A mostly helical surface that mixes acidic, basic and oily side chains asks a binder to pair charges and bury nonpolar groups side by side. That was the problem posed to a nanobody by this site on an HNH homing endonuclease from Onchocercidae.

Target sequence: MTKELQCLLDQYPVFEYNERQKLRCTLTGHEIPSRFDQLDHYVKTSKFVRAWRMHQIMKEYGEYFDDIGPHEFGCKFTRKVIAKDPDDLLRHINGKRFKKGLEKEGDENGNYSSYVAETNRVARRMTGSSTDMKI

Starting nanobody: QVQLQESGGGLVQAGGSLRLSCAASGTIFDGNLVGWYRQAPGKEREFVAAIRGRRTIKYADSVKGRFTISRDNAKNTVYLQMNSLKPEDTAVYYCAVRVVNLALKVLEDYWGQGTQVTVSS

Backbone model:
Amino acid sequence: MTKELQCLLDQYPVFEYNERQKLRCTLTGHEIPSRFDQLDHYVKTSKFVRAWRMHQIMKEYGEYFDDIGPHEFGCKFTRKVIAKDPDDLLRHINGKRFKKGLEKEGDENGNYSSYVAETNRVARRMTGSSTDMKI
Amino acid sequence: QVQLQESGGGLVQAGGSLRLSCAASGTIFDGNLVGWYRQAPGKEREFVAAIRGRRTIKYADSVKGRFTISRDNAKNTVYLQMNSLKPEDTAVYYCAVRVVNLALKVLEDYWGQGTQVTVSS
Repeated sequence: MTKELQCLLDQYPVFEYNERQKLRCTLTGHEIPSRFDQLDHYVKTSKFVRAWRMHQIMKEYGEYFDDIGPHEFGCKFTRKVIAKDPDDLLRHINGKRFKKGLEKEGDENGNYSSYVAETNRVARRMTGSSTDMKI
Repeated sequence: QVQLQESGGGLVQAGGSLRLSCAASGTIFDGNLVGWYRQAPGKEREFVAAIRGRRTIKYADSVKGRFTISRDNAKNTVYLQMNSLKPEDTAVYYCAVRVVNLALKVLEDYWGQGTQVTVSS
């Protein structure tokens, strides 16, 4: 392992060695050889960049969302359905409605079997989200 | 331009108390993550406490029960009440805010210049 490779692994702490000494991205499941040039190329791909951006946002804000489908989050206090897209999430969390929800006292966790679609999409009935994001 | 100003640091005897304040300009704390961090000489900066709205308050294990983070949105100010202070709490305390930068599509952190807290035995 080179110092260059270790530096890159420290910058993106979402890779694990497997039994074959290859690196697996825990965000995408992609496996690559454990060499600097291979990792450097991979972390610049659009698939990884999108996954990494989503990871950074959800590490901070994930507690405020339910995972309601393969392509959607539900916001716990606005009750809006938001696409699983880093740009859509950033716009939502910077919005006044979201920020007002953060300031509201009391329990907003009532029975949330449904969400209001921003685009008239059918809301999902079940949530399976984790809220264990820490600073 | 986002600017943060800490105040309330100083010298205090062990067992004493201090209240730190962090006032912001160029952004609002409302809805943003605001945190306190500290750095002792020769050590890495470490997390102390953070607040986002009324729904998220977090503390480092080393300060739980002794420190309380709070805010006053009308004054755009965040506070750290530090009780039962120990010599190990001696550090420069920094306030930080994390905001969305939509143009750059990132979460961006802004830091104050810090305030010294010294706890003598």

All structures and binding outcomes here were predicted by computer, and none was measured. Numbering runs sequentially along each chain, with no antibody scheme. Each design was made from the running best, and its mutations were carried forward only where stated.

The first design combined R55→I in CDR2 with V100→Q in CDR3. R55 had touched target F77 and L102 and hydrogen-bonded to the G101 backbone, while V100 lay against target L90, I93 and N94. With both mutations, the complex was predicted to form far less readily. No reliable pose emerged, and either the lost arginine or the new polar group in a largely oily patch could have been responsible.

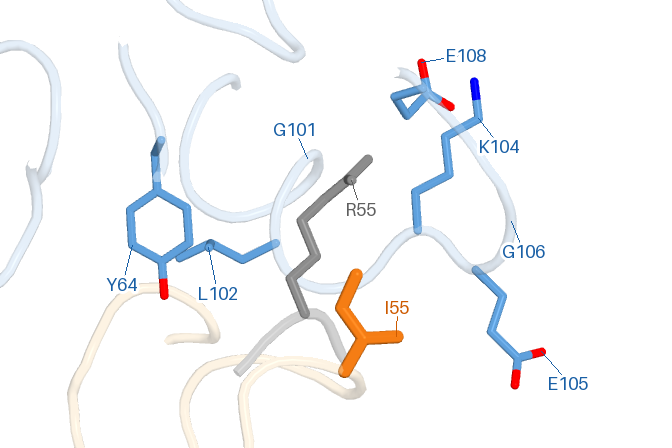
R55→I laid onto the earlier pose near target G101, L102 and E105, with the old side chain gray, the new one orange and target residues blue. Dashes in these pictures mark polar contacts in a single prediction; the description keeps to bonds found in a majority of the models.

G53→L replaced a CDR2 glycine that grazed target L102 and E103. Relative to the running best, it made the predicted interaction far weaker. The binder could not be placed with confidence, perhaps because the loop had no room for leucine.

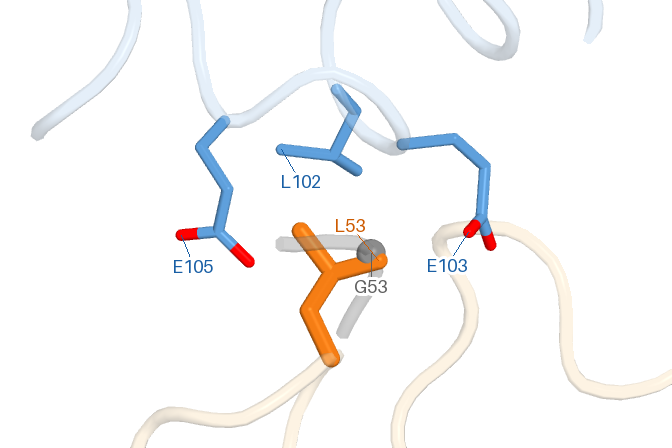
G53→L beside target L102, E103 and E105.

V106→G removed a CDR3 side chain that only brushed target L90. This mutant showed enhanced predicted binding and became the running best. Glycine still brushed L90, while binder K105 moved near target R53 and lost its packing on target D87, and binder L107 left target L90. These contacts did not explain the gain, though a freer backbone may have helped.

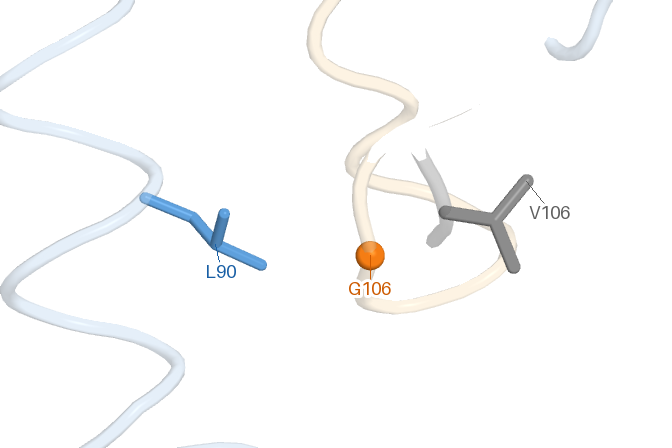
V106→G beside target L90.

V100→Y enlarged the valine resting on target L90, I93 and N94. Modeling suggested that this greatly loosened binding. No dependable pose was found; the ring was probably too large for a spot that fitted valine.

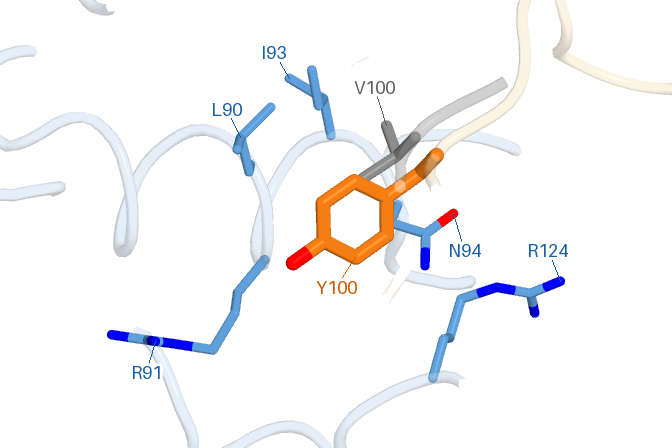
V100→Y laid onto the earlier pose, near target L90, I93 and N94.

R98→Q neutralized a CDR3 arginine that formed a salt bridge with target E60 and a hydrogen bond to the target M133 backbone. The binder bearing it was predicted to fall far short of the running best. Its pose was uncertain. Glutamine can donate hydrogen bonds but cannot pair charges, which likely mattered beside E60.

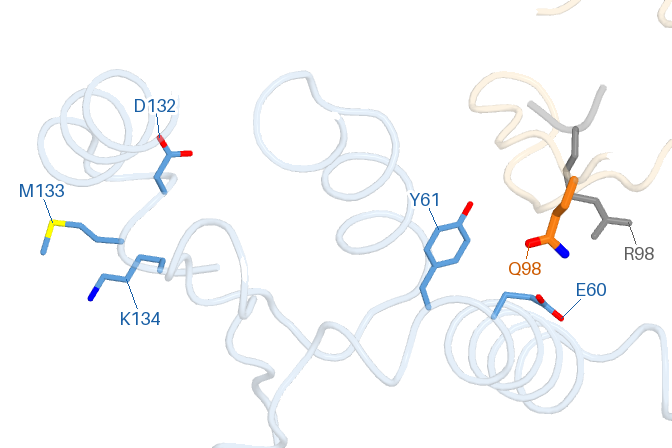
R98→Q near target E60, Y61 and M133.

R52→H altered a CDR2 arginine that bonded to both the carboxylate and backbone of target E60, hydrogen-bonded to Y64, and lay against Y61, Y64 and L102. With histidine there, the complex was expected to form much less readily. Only the contacts with target Y61 and L102 survived, suggesting that this shorter, mostly neutral side chain could not sustain the polar network.

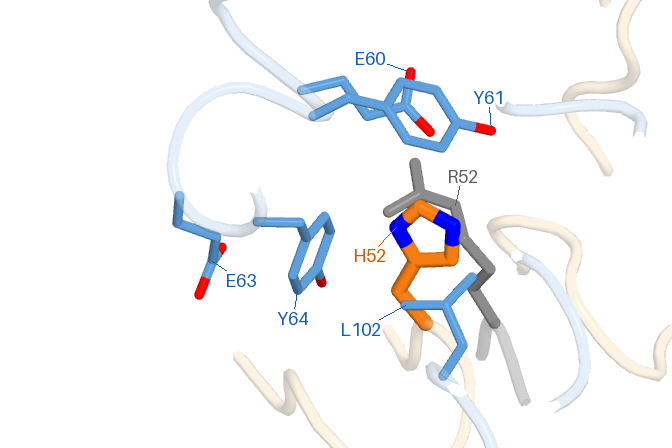
R52→H among target E60, Y61, Y64 and L102.

L33→I in CDR1 and A96→G in CDR3 changed two residues that leaned on target M133. Together they made the computed interaction far weaker than that of the running best. I33 merely skimmed target E60, and G96 target M133. The pose shifted, and CDR2 lost hydrogen bonds to target L102 and Y64 while gaining a salt bridge to E103. Either mutation might have unsettled the loops.

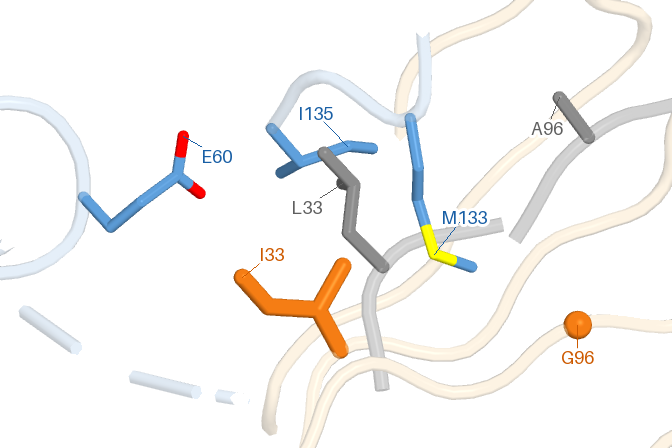
L33→I and A96→G near target E60, M133 and I135.

G31→Y in CDR1 came with K105→Y in CDR3. The glycine had lightly touched target K99, L102 and E103; the lysine had a salt bridge to target D87 and a backbone hydrogen bond to target R53. The double mutant's predicted binding was sharply diminished. Without a trustworthy pose, crowding in CDR1 and the lost charge both remained possible causes.

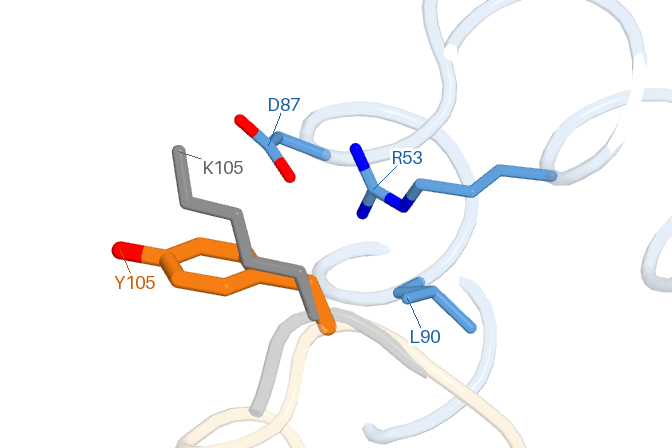
K105→Y near target R53, D87 and L90.

L102→R put a charge where the binder's CDR3 leucine had nestled against target L90 and R91. The modeling pointed to much looser binding. It gave no clear pose, but arginine plausibly suited neither an oily neighbor nor a positive one.

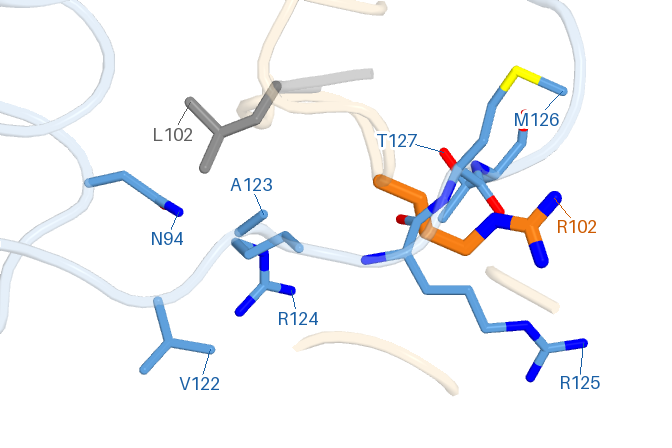
Binder L102→R laid onto the earlier pose, near target N94, R124 and R125.

R98→D reversed the charge of the arginine paired with target E60. The resulting binder badly underperformed the running best in the prediction. No convincing pose formed. Repulsion from E60 was likely, although the glutamine result suggested that losing arginine was damaging enough.

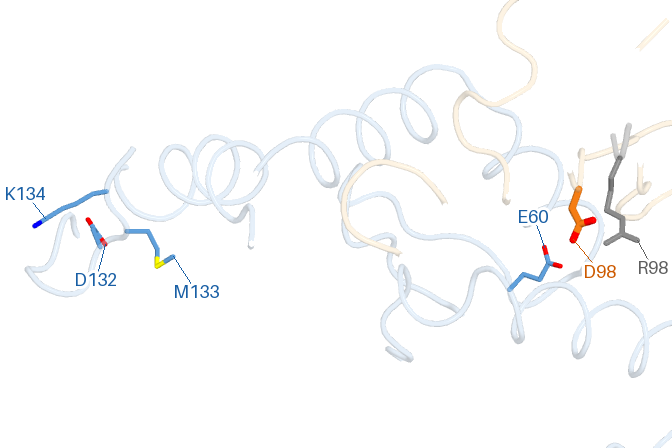
R98→D near target E60, D132 and M133.

R52→A truncated the arginine that engaged target E60, Y61, Y64 and L102. After this mutation, the complex was predicted to assemble far less readily. Alanine reached only target L102, the binder shifted, and its R54 lost a backbone hydrogen bond to that leucine. As with histidine, arginine's reach and charge seemed to be missed.

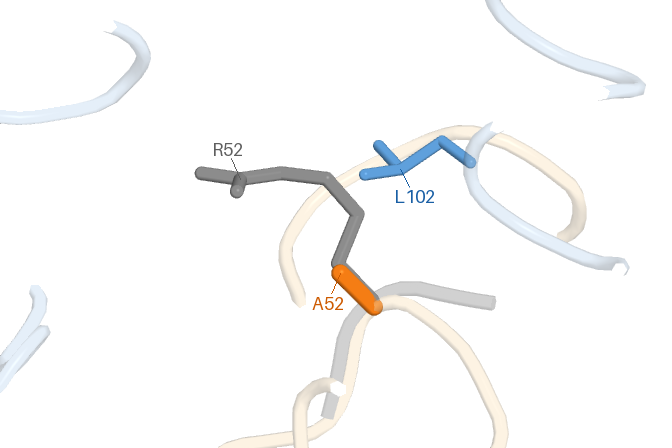
R52→A beside target L102, with the old binder laid onto the new pose.

N101→I changed a CDR3 residue with no lasting target contact. Compared with the running best, the predicted interaction was weaker. Isoleucine found no steady partner either, and binder R55 lost contact with target F77. The local contacts offered no explanation.

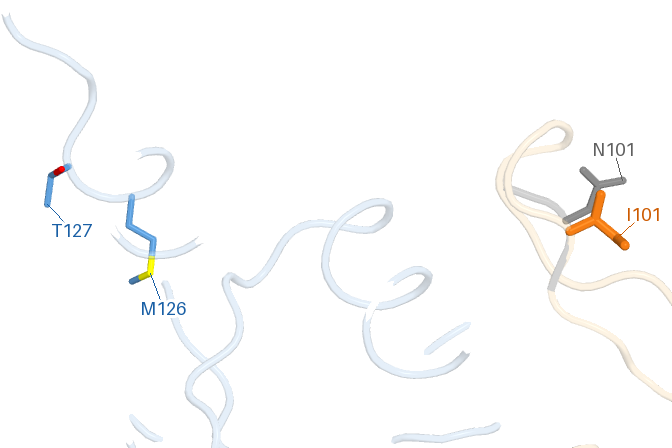
N101→I with target M126 and T127.

D30→Y replaced a CDR1 aspartate lying against the like-charged target E103. Predicted binding was enhanced in this mutant, which became the running best, carrying V106→G as well. Tyrosine rested on target K99 and E103, probably relieving repulsion while covering the nonpolar stems of those side chains.

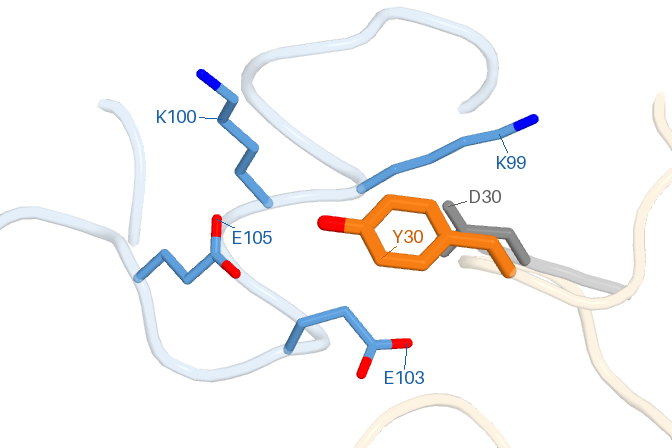
D30→Y near target K99, K100 and E103.

G53→L was tried on this new background, where the glycine still grazed target L102 and E103. The modeled complex indicated far looser binding. Leucine pressed on both residues, but the pose moved and binder R54 lost its backbone hydrogen bond to target L102 and its contacts with E103 and K104. The bulk apparently displaced the loop.

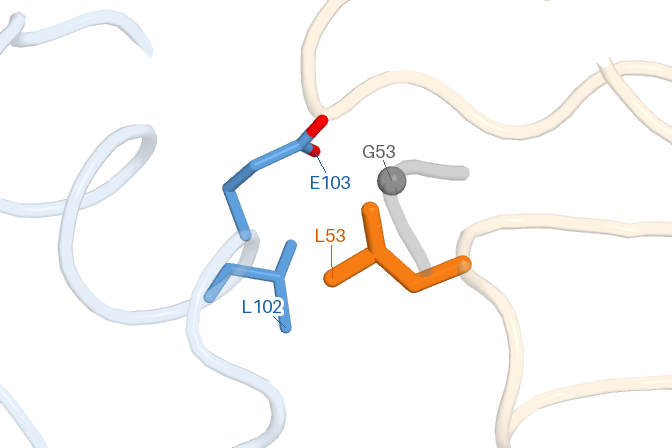
G53→L beside target L102 and E103.

L33→P in CDR1 was paired with L107→F in CDR3. L33 had touched target M133, and L107 target E60 and Y61. The binder bearing both was predicted to outperform the running best, and it took that place. Proline met target Y61, while phenylalanine spanned target I57, Y61, L90 and I93. The pose shifted, and binder R52 moved its salt bridge from target E60 to E63. Fuller hydrophobic packing was a plausible cause, but neither mutation was tested alone.

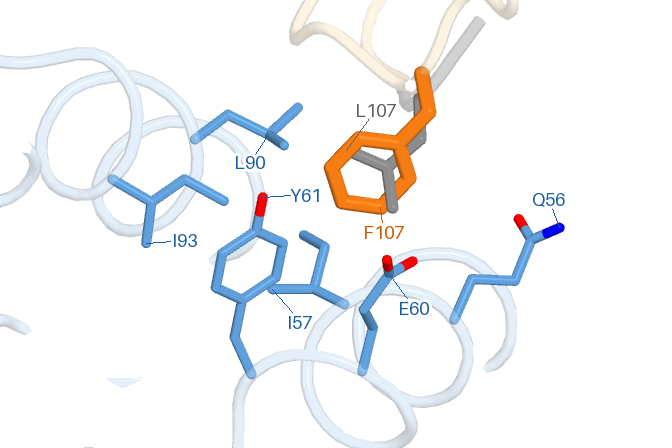
L107→F among target I57, Y61, L90 and I93.

K105→L removed the charge that paired with target D87 while sitting close to target R53. With leucine, the complex was expected to form less readily. It touched both residues and kept the backbone hydrogen bond to R53, but the salt bridge was gone. That bridge seemingly outweighed any repulsion from R53.

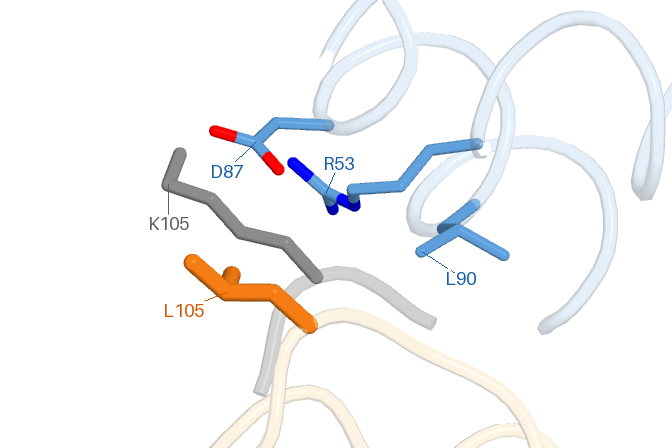
K105→L near target R53, D87 and L90.

K105→R offered a different positive group between target R53 and D87. Against the running best, the predicted interaction was neither clearly stronger nor weaker, so lysine stayed. Arginine reproduced its contacts, suggesting that charge mattered more than shape.

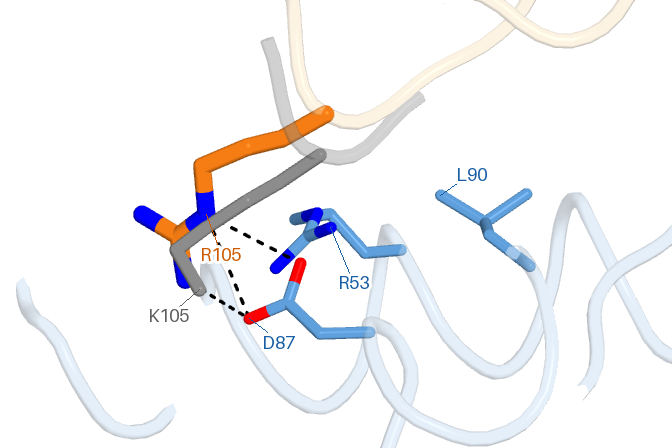
K105→R near target R53, D87 and L90.

G53→L was then combined with K105→R. The glycine now brushed target L102 and E105, and the lysine still paired with target D87. In this mutant, computed binding was greatly diminished. R105 kept the salt bridge and L53 reached target Y61, Y64 and L102, but the pose shifted, separating binder P33 from target Y61 and breaking the bridge from binder R52 to target E63. Since K105→R alone had been neutral, leucine was the likely cause.

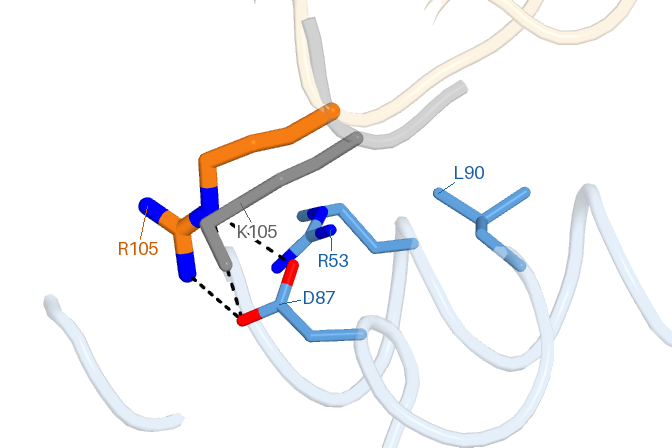
K105→R near target R53, D87 and L90, with the old binder laid onto the new pose.

The best design overall carried D30→Y, L33→P, V106→G and L107→F. It was predicted to bind far better than the start, with a confidently modeled interface.

Final sequence: QVQLQESGGGLVQAGGSLRLSCAASGTIFYGNPVGWYRQAPGKEREFVAAIRGRRTIKYADSVKGRFTISRDNAKNTVYLQMNSLKPEDTAVYYCAVRVVNLALKGFEDYWGQGTQVTVSS

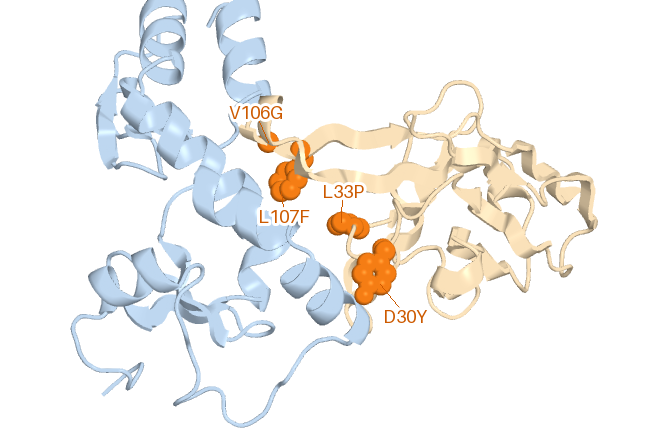
The final complex, with the target pale blue, the binder pale orange and side chains that differ from the start as orange spheres.

The predictions favored positive side chains facing the target's acids: arginine at binder 52 for target E60, E63 and nearby Y64, arginine at 98 for target E60, and lysine or arginine at 105 for target D87. They also favored nonpolar binder residues around target L90, with a compact valine at 100, leucine at 102 and phenylalanine at 107, the last tested only alongside proline at 33. Tyrosine was preferred to aspartate at binder 30, beside target E103, and glycine was preferred at binder 53 and 106. The changes to avoid in the binder, by the same predictions, were added bulk at 53 or 100, arginine at 102, isoleucine at 101, and loss of positive charge at 52, 98 or 105.